# Mutating a minibinder against an NAD-dependent protein deacylase

The target is the NAD-dependent protein deacylase from Rhodopirellula baltica.

Target sequence: MNVLILTGAGISAESGIPTFRDANGLWEGHAVEEVATPQGFARNPNLVHEFYNQRRRALLNPEIQPNAAHVALADFEREHLENGRGDFLLVTQNIDNLHQRAGSQNVLAMHGQLLQVRCVYSEEIFDWTGDLSVDTPHPEAPDDDSMRGCLRPNVVWFGEMPIGLTQIEKAATKADLFIAIGTSGVVYPAAGIVAQTPPHCRRIEVNLDDTPASSAFDETIRGAASVEIPKLLNHFSAM

Starting binder sequence: MTPRERELRKYFKRAYAYIQAKDYDGLAEYVESIEDKSAKEFTKIFIAKPGDPKLIEIAMKVR

Every structure here is a prediction, and every change in binding is computed from those structures rather than measured.

1. The predicted verdict on mutating the binder's arginine 9 to tyrosine is essentially unchanged binding. Arg9, on helix 1, only grazes the target's Met161, whereas the tyrosine rests against it. Aromatic rings generally suit methionine, but this contact brings no evident benefit, so the starting design remains the baseline.

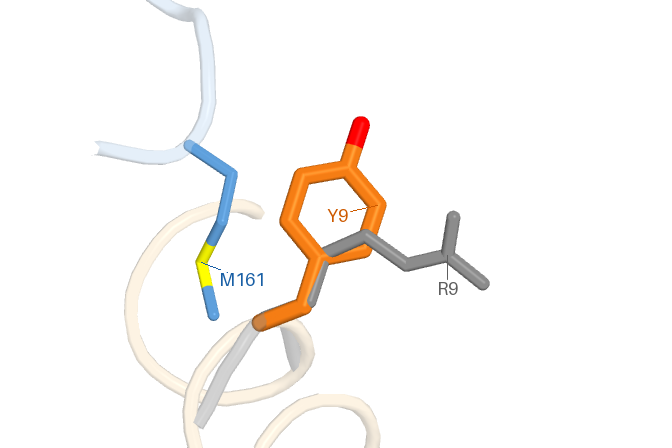
Arginine 9 to tyrosine beside target Met161, with the old side chain gray, the new one orange and the target blue. Only one of the repeated predictions is pictured each time, with dashes for its possible hydrogen bonds; the text follows the consensus of the predictions, so the two can differ.

2. The computed outcome of arginine 9 to isoleucine is a large loss of binding. The mutant cannot be placed reliably on the target, so we have no new contacts to read. Since tyrosine is tolerated here, losing the charge seems an insufficient explanation; perhaps a β-branched residue sits badly in this helix. Arg9 stays.

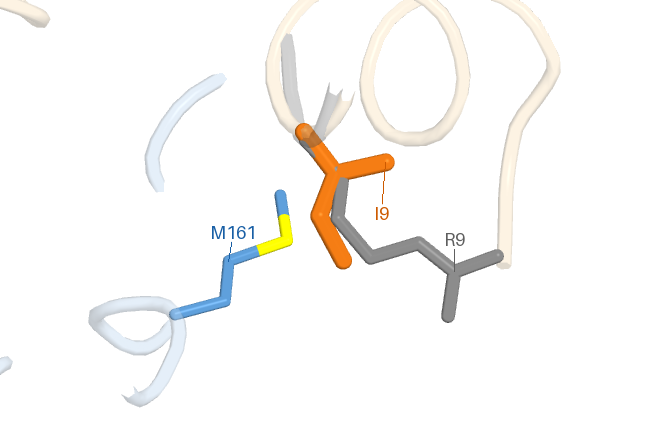
Arginine 9 to isoleucine, with target Met161.

3. In our computational screen, phenylalanine 12 to tyrosine is predicted to weaken binding severely. Phe12 extends from helix 1 into a hydrophobic patch formed by the target's Met161, Pro162 and Leu165. The mutant has no trustworthy bound arrangement, but I suspect the added hydroxyl is costly to bury among those side chains. We keep the phenylalanine.

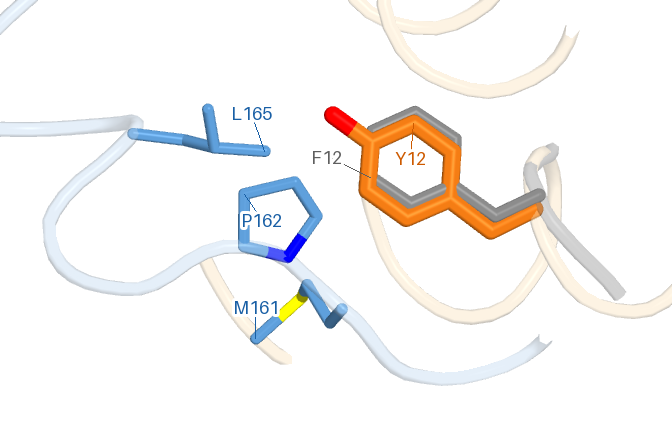
Phenylalanine 12 to tyrosine, with target Met161, Pro162 and Leu165.

4. Together, valine 31 to isoleucine and lysine 49 to histidine leave the binder's predicted hold tighter than the baseline's. Position 31, on helix 2, makes no consistent target contact with either residue. On helix 3, Lys49 lies against the target's His111 and Val156 and hydrogen-bonds to the Val156 backbone. His49 keeps the packing and loses that bond, while its own backbone bonds to target Arg21. Binder Tyr16 also loses its hydrogen bond to target Gln39. We cannot divide the credit between the mutations, and both enter the new baseline.

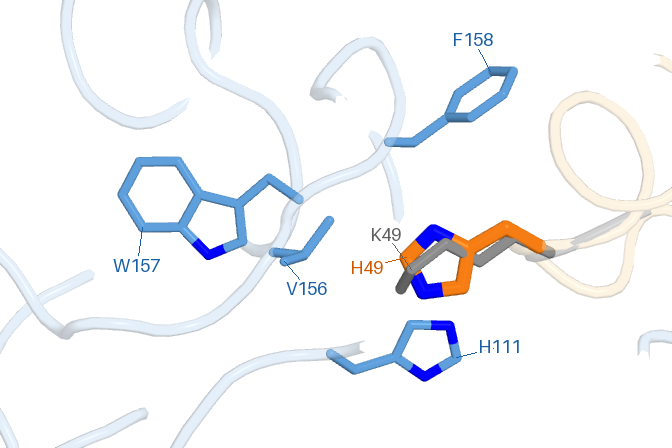
Lysine 49 to histidine, with target His111, Val156, Trp157 and Phe158.

5. For glutamate 5 to aspartate, the modelled verdict is slightly reduced binding. Glu5, on helix 1, leans on the target's Met161 and Thr166; the shorter aspartate still reaches Met161 and hydrogen-bonds to Thr166. The binder's Thr2 also bonds to that threonine, and its Met1 and Arg9 settle against the methionine. These added contacts do not explain the small decline, and Glu5 stays.

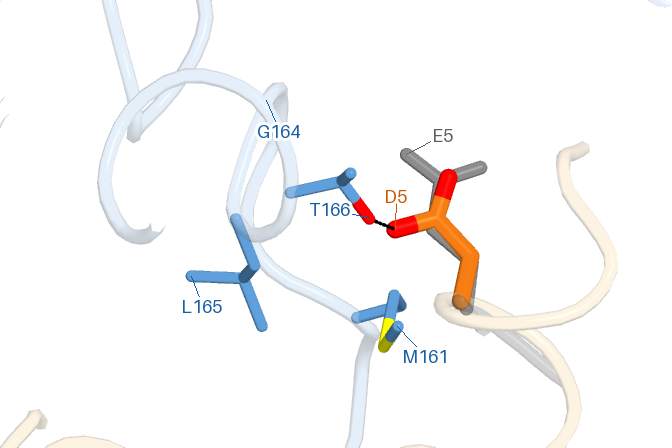
Glutamate 5 to aspartate, with target Met161, Gly164, Leu165 and Thr166.

6. The expected outcome of histidine 49 to tyrosine is a gain in binding. Tyr49 preserves the backbone hydrogen bond to target Arg21 and the packing against His111 and Val156. It also reaches the target's Trp27 and restores the bond to the Val156 backbone. A longer aromatic side chain with a polar tip plausibly suits a site offering both ring surfaces and backbone partners. This mutant becomes the baseline.

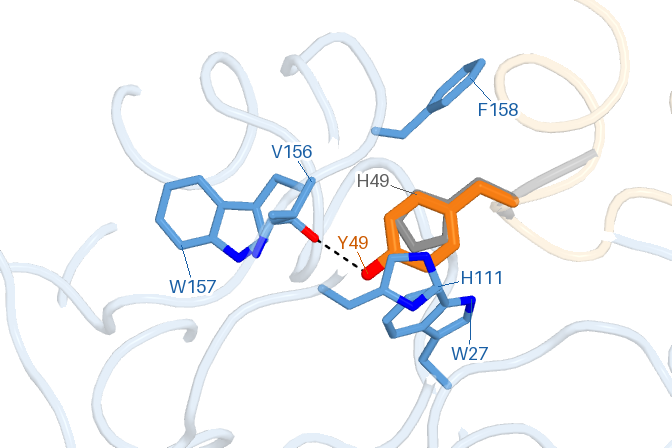
Histidine 49 to tyrosine, with target Trp27, His111, Val156, Trp157 and Phe158.

7. Tried on this new baseline, glutamate 5 to aspartate is predicted to weaken binding. Again Asp5 touches target Met161, and both it and binder Thr2 hydrogen-bond to target Thr166. Farther off, binder Tyr16 regains its bond to target Gln39, while the Tyr49 backbone loses its bond to target Arg21. The shorter side chain may shift how the binder sits, though the contacts give no clear cause. We retain glutamate.

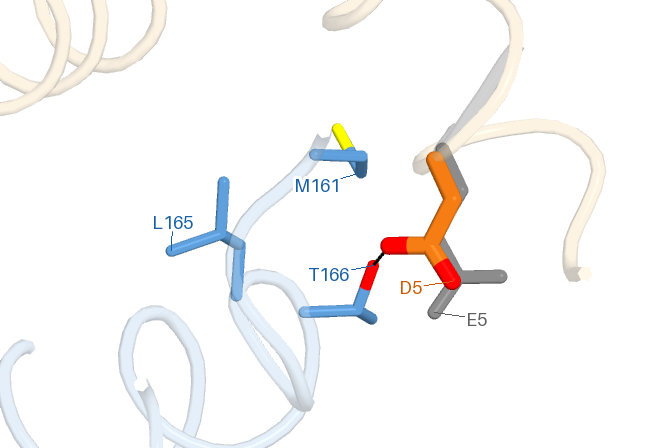
Glutamate 5 to aspartate, with target Met161, Leu165 and Thr166.

8. Glutamate 41 to glutamine with phenylalanine 42 to tyrosine leaves the modelled grip much looser. Both helix 3 positions keep their target neighbours: Gly192, Ala195 and Gln196 for residue 41, and Leu165, Ile168, Glu169 and Gln196 for residue 42. The tyrosine even adds hydrogen bonds to Gln196 and the Glu169 backbone. Elsewhere, the binder's Glu5, Arg9 and Pro50 gain contacts, while Tyr49 loses its backbone bond to target Arg21. Little here accounts for so large a drop, and neither mutation is kept.

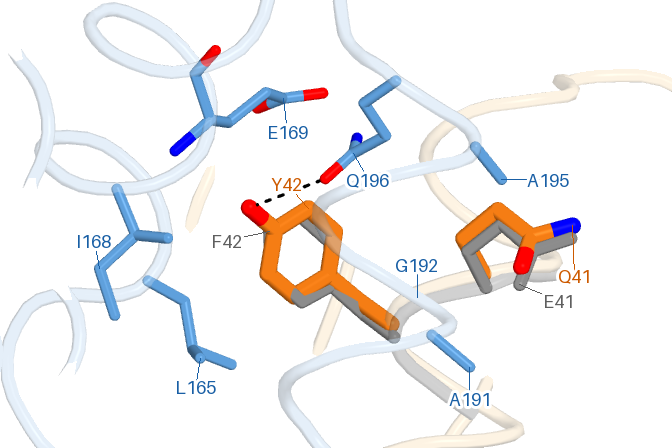
Glutamate 41 to glutamine and phenylalanine 42 to tyrosine, with target Leu165, Ile168, Glu169, Gly192, Ala195 and Gln196.

9. The computed verdict on isoleucine 45 to tyrosine is reduced binding. Ile45, on helix 3, fits against the target's Pro189 and Gly192. Tyrosine leaves Gly192, spreads onto target Met110, Pro162 and Tyr188, and hydrogen-bonds to His111. The binder's Tyr16 and Tyr49 gain hydrogen bonds too, but its Glu41 and Phe42 come away from target Gln196, and Tyr49 releases target Arg21. My reading is that the bulky ring makes its contacts at the expense of the helix's overall fit. Ile45 stays.

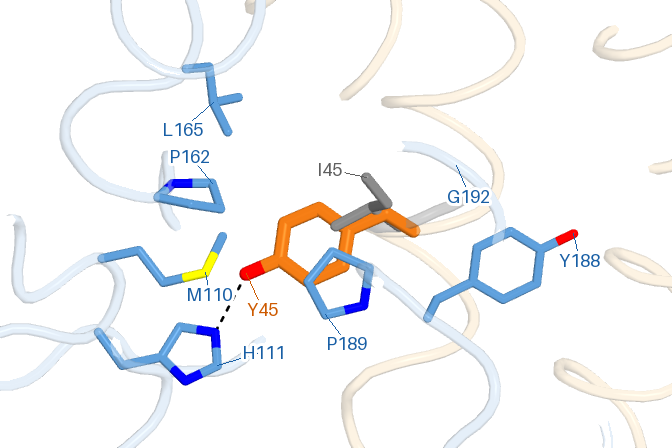
Isoleucine 45 to tyrosine, with target Met110, His111, Pro162, Tyr188, Pro189 and Gly192.

10. The predicted outcome of serine 38 to tyrosine plus phenylalanine 42 to histidine is a large loss of binding. In the baseline, Ser38 on helix 3 hydrogen-bonds to the target's Glu169 and Gln196, and neighbouring Phe42 covers target Leu165 and Ile168. No dependable complex emerges for the mutant. Crowding at 38 or a polar ring on hydrophobic surface at 42 could each be responsible, and both mutations are dropped.

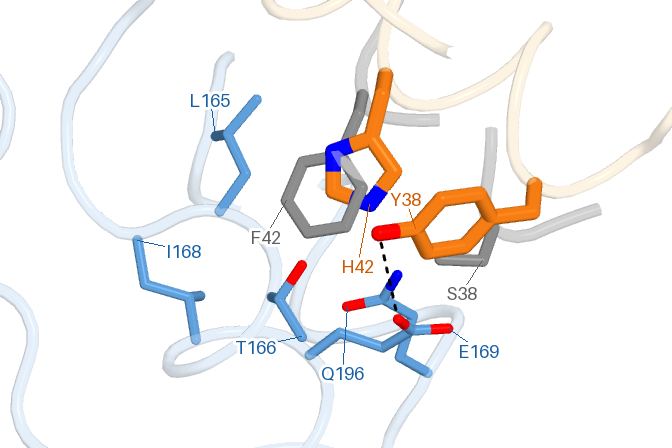
Serine 38 to tyrosine and phenylalanine 42 to histidine, with target Leu165, Ile168, Glu169 and Gln196.

11. In the screen, glutamate 5 to isoleucine combined with alanine 59 to isoleucine is predicted to weaken binding sharply. Glu5 normally lies on target Met161 and Thr166, while Ala59, on helix 4, sits against target Tyr188 and bonds to it through its own backbone. A branched side chain might obstruct that close approach, but the mutant's placement is too uncertain to tell, and either mutation could be at fault. The baseline stands.

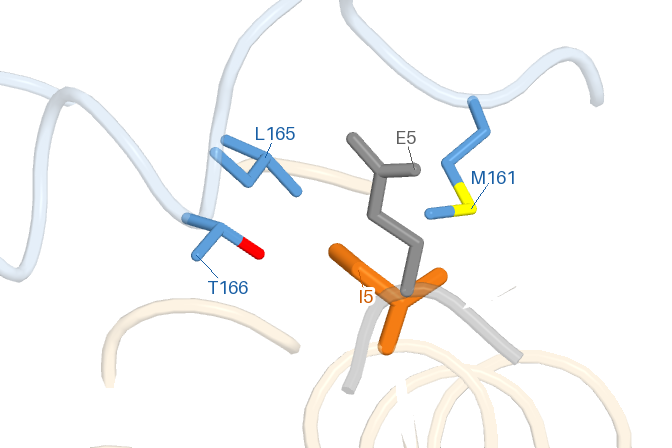
Glutamate 5 to isoleucine, with target Met161, Leu165 and Thr166.

12. Glutamate 5 to aspartate with isoleucine 45 to methionine leaves the predicted hold about as it was. Asp5 hydrogen-bonds to both the side chain and backbone of target Thr166, and the binder's Met1, Thr2 and Arg9 pick up contacts nearby. Met45 keeps target Pro189 and exchanges Gly192 for Met110, Leu165 and Tyr188, while binder Glu41 slips off target Gln196. Gains and losses may cancel, and neither mutation is carried forward.

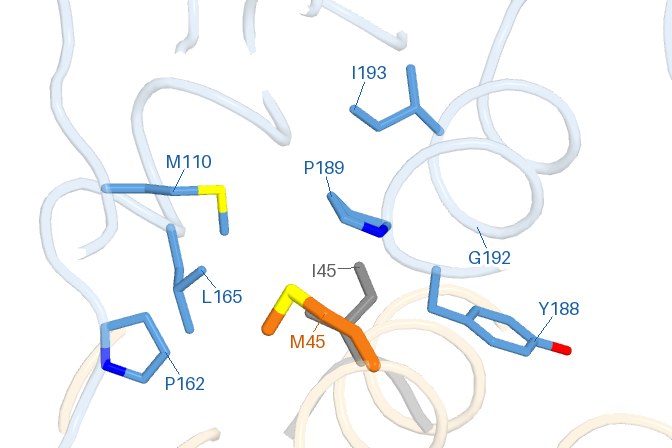
Isoleucine 45 to methionine, with target Met110, Leu165, Tyr188, Pro189 and Gly192.

13. The modelled verdict on proline 50 to glycine is improved binding. Pro50, in the loop after helix 3, touches the target's Val32 and Phe158 and makes a backbone hydrogen bond to Trp27. Glycine loses that bond and only brushes Val32 and Phe158. Binder Tyr49 now lies against Phe158 and gives up its bond to target Arg21, while binder Ile19 leaves Phe158. The contacts alone hardly suggest a gain, but a more flexible loop may let the tyrosine seat better. Gly50 joins the baseline.

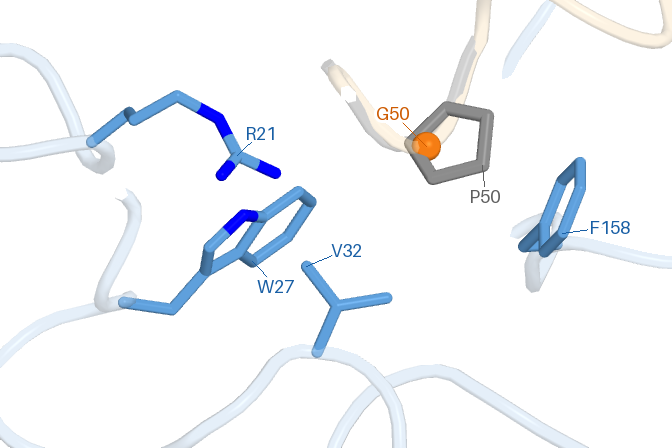
Proline 50 to glycine, with target Arg21, Trp27, Val32 and Phe158.

14. The computed outcome of glycine 51 to aspartate is no real change in binding. Gly51, in the same loop, scarcely reaches target Arg21, whereas aspartate forms a salt bridge with it. Pairing charges means partly stripping them of water, which may consume the benefit here. Gly51 stays.

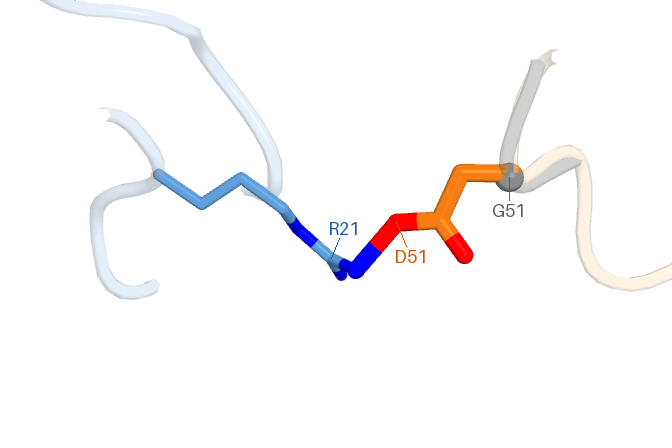
Glycine 51 to aspartate, with target Arg21.

15. On its own, glutamate 41 to glutamine is predicted to weaken binding. Either side chain lies across the target's Gly192, Ala195 and Gln196, so the contacts offer no explanation. With shape nearly conserved, I would infer that the charge matters, perhaps at longer range or within the binder. This mutation may therefore have contributed to the loss in mutant 8, although the baseline differs. We keep Glu41.

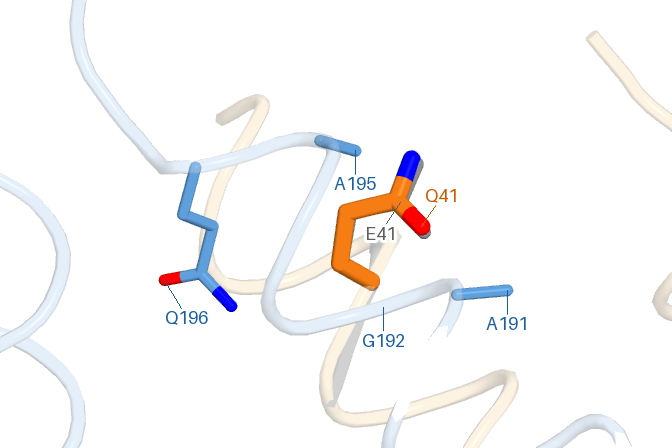
Glutamate 41 to glutamine, with target Ala191, Gly192, Ala195 and Gln196.

16. Phenylalanine 46 to tyrosine leaves the expected hold much the same. This helix 3 ring rests on target Gly159 in both cases, and tyrosine adds a hydrogen bond to that glycine's backbone. Meanwhile, binder Tyr16 loses touch with Gly159, and binder Asp36 approaches the target's similarly charged Glu169. Those changes could offset the new bond, and Phe46 remains.

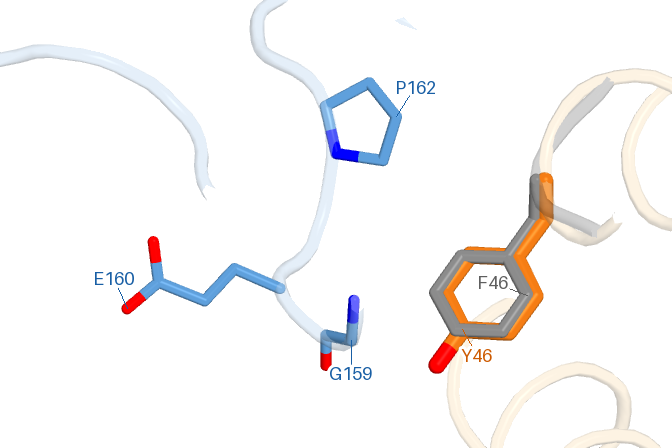
Phenylalanine 46 to tyrosine, with target Gly159, Glu160 and Pro162.

17. For isoleucine 45 to methionine alone, the predicted verdict is essentially unchanged binding. Methionine keeps the target's Tyr188 and Pro189 and trades Gly192 for Pro162 and Leu165. Binder Ser38 gains packing against target Gln196 as Phe42 loses it, binder Ala48 leaves target Tyr188, and binder Asp36 again nears target Glu169. The flexible chain seems to redistribute contacts without improving the fit, so Ile45 stays.

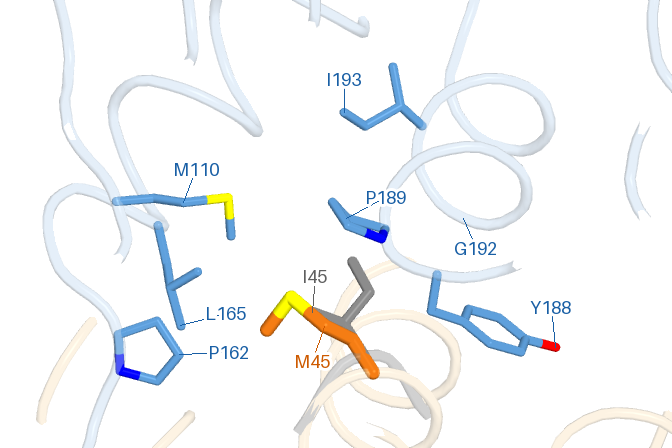
Isoleucine 45 to methionine, with target Pro162, Leu165, Tyr188, Pro189 and Gly192.

18. The modelled outcome of tyrosine 16 to glutamine with tyrosine 49 to lysine is no appreciable change in binding. Tyr16, on helix 1, hydrogen-bonds to target Gln39 and covers Phe158 and Gly159; glutamine merely skims Gly159. Lys49 loses target Trp157 but retains His111, Val156, Phe158 and the bond to the Val156 backbone. Surprisingly, shedding these contacts has no evident cost. In this setting a long chain with a hydrogen-bonding tip may suffice at 49, though the paired mutations could mask each other. Both tyrosines stay.

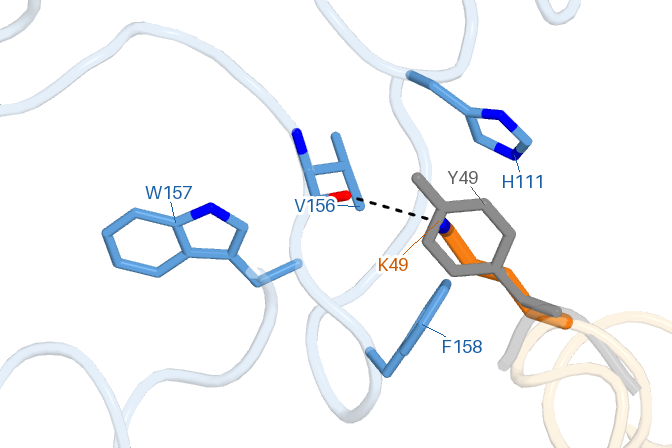
Tyrosine 49 to lysine, with target His111, Val156, Trp157 and Phe158.

19. Our screen predicts that serine 38 to histidine weakens binding. Serine hydrogen-bonds to both Glu169 and Gln196 of the target; histidine touches both but bonds only to Gln196. Binder Asp36 also moves close to Glu169, and binder Tyr16 leaves target Gly159. A small hydroxyl probably fits between these polar partners better than a ring can, and Ser38 is retained.

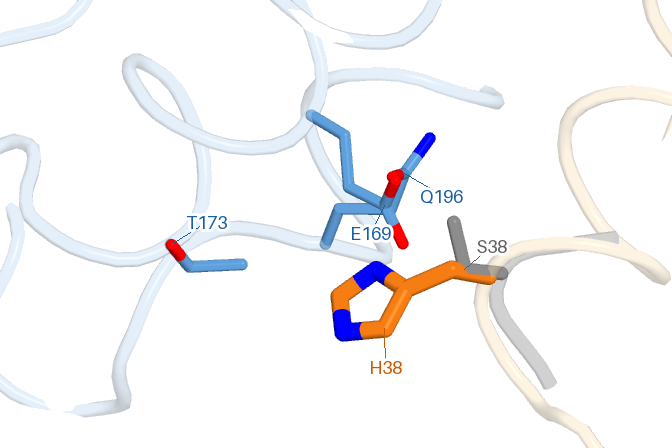
Serine 38 to histidine, with target Glu169, Thr173 and Gln196.

The best design overall is mutant 13, which is predicted to bind far better than the start. Relative to that sequence, it carries valine 31 to isoleucine, lysine 49 to tyrosine (by way of histidine) and proline 50 to glycine.

Final binder sequence: MTPRERELRKYFKRAYAYIQAKDYDGLAEYIESIEDKSAKEFTKIFIAYGGDPKLIEIAMKVR

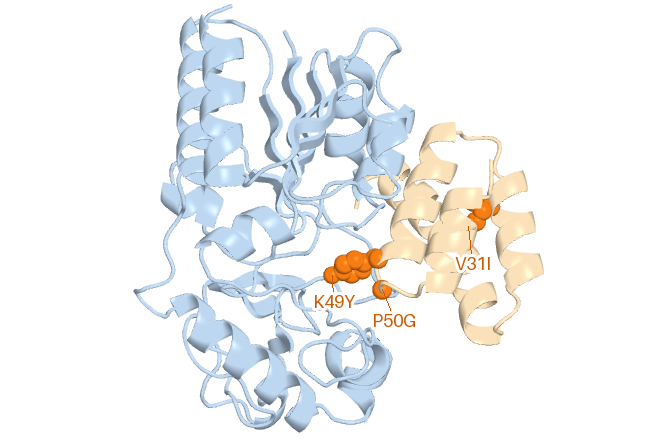
The final complex, with the target pale blue, the binder pale orange and the side chains that differ from the start as orange spheres.

For this target, the predictions favor a closely fitted hydrophobic centre. The binder's Leu8, Phe12 and Phe42 cover the target's Met161, Leu165 and Ile168, while isoleucine or methionine at 45 meets target Tyr188 and Pro189. Binder Lys44, Ala48 and Ala59 also gather around Tyr188. At the polar margin, the preferred binder residues are a small serine at 38 and glutamates at 5 and 41, with Arg4 forming a salt bridge to target Glu169. Position 49 appears to want a long side chain that lies along the target's His111, Val156 and Phe158 and hydrogen-bonds to the Val156 backbone. Tyrosine is favored over histidine there, lysine may also serve, and glycine is favored over proline immediately after it.

The predictions argue against isoleucine at binder position 9, a hydroxyl on Phe12, rings at 38 or 45, and glutamine at 41. More polar rings at 42 and added bulk at 59 are suspect too, though they appear only in double mutants. An extra hydrogen bond or salt bridge, as at 5, 46 or 51, is not enough by itself to improve predicted binding.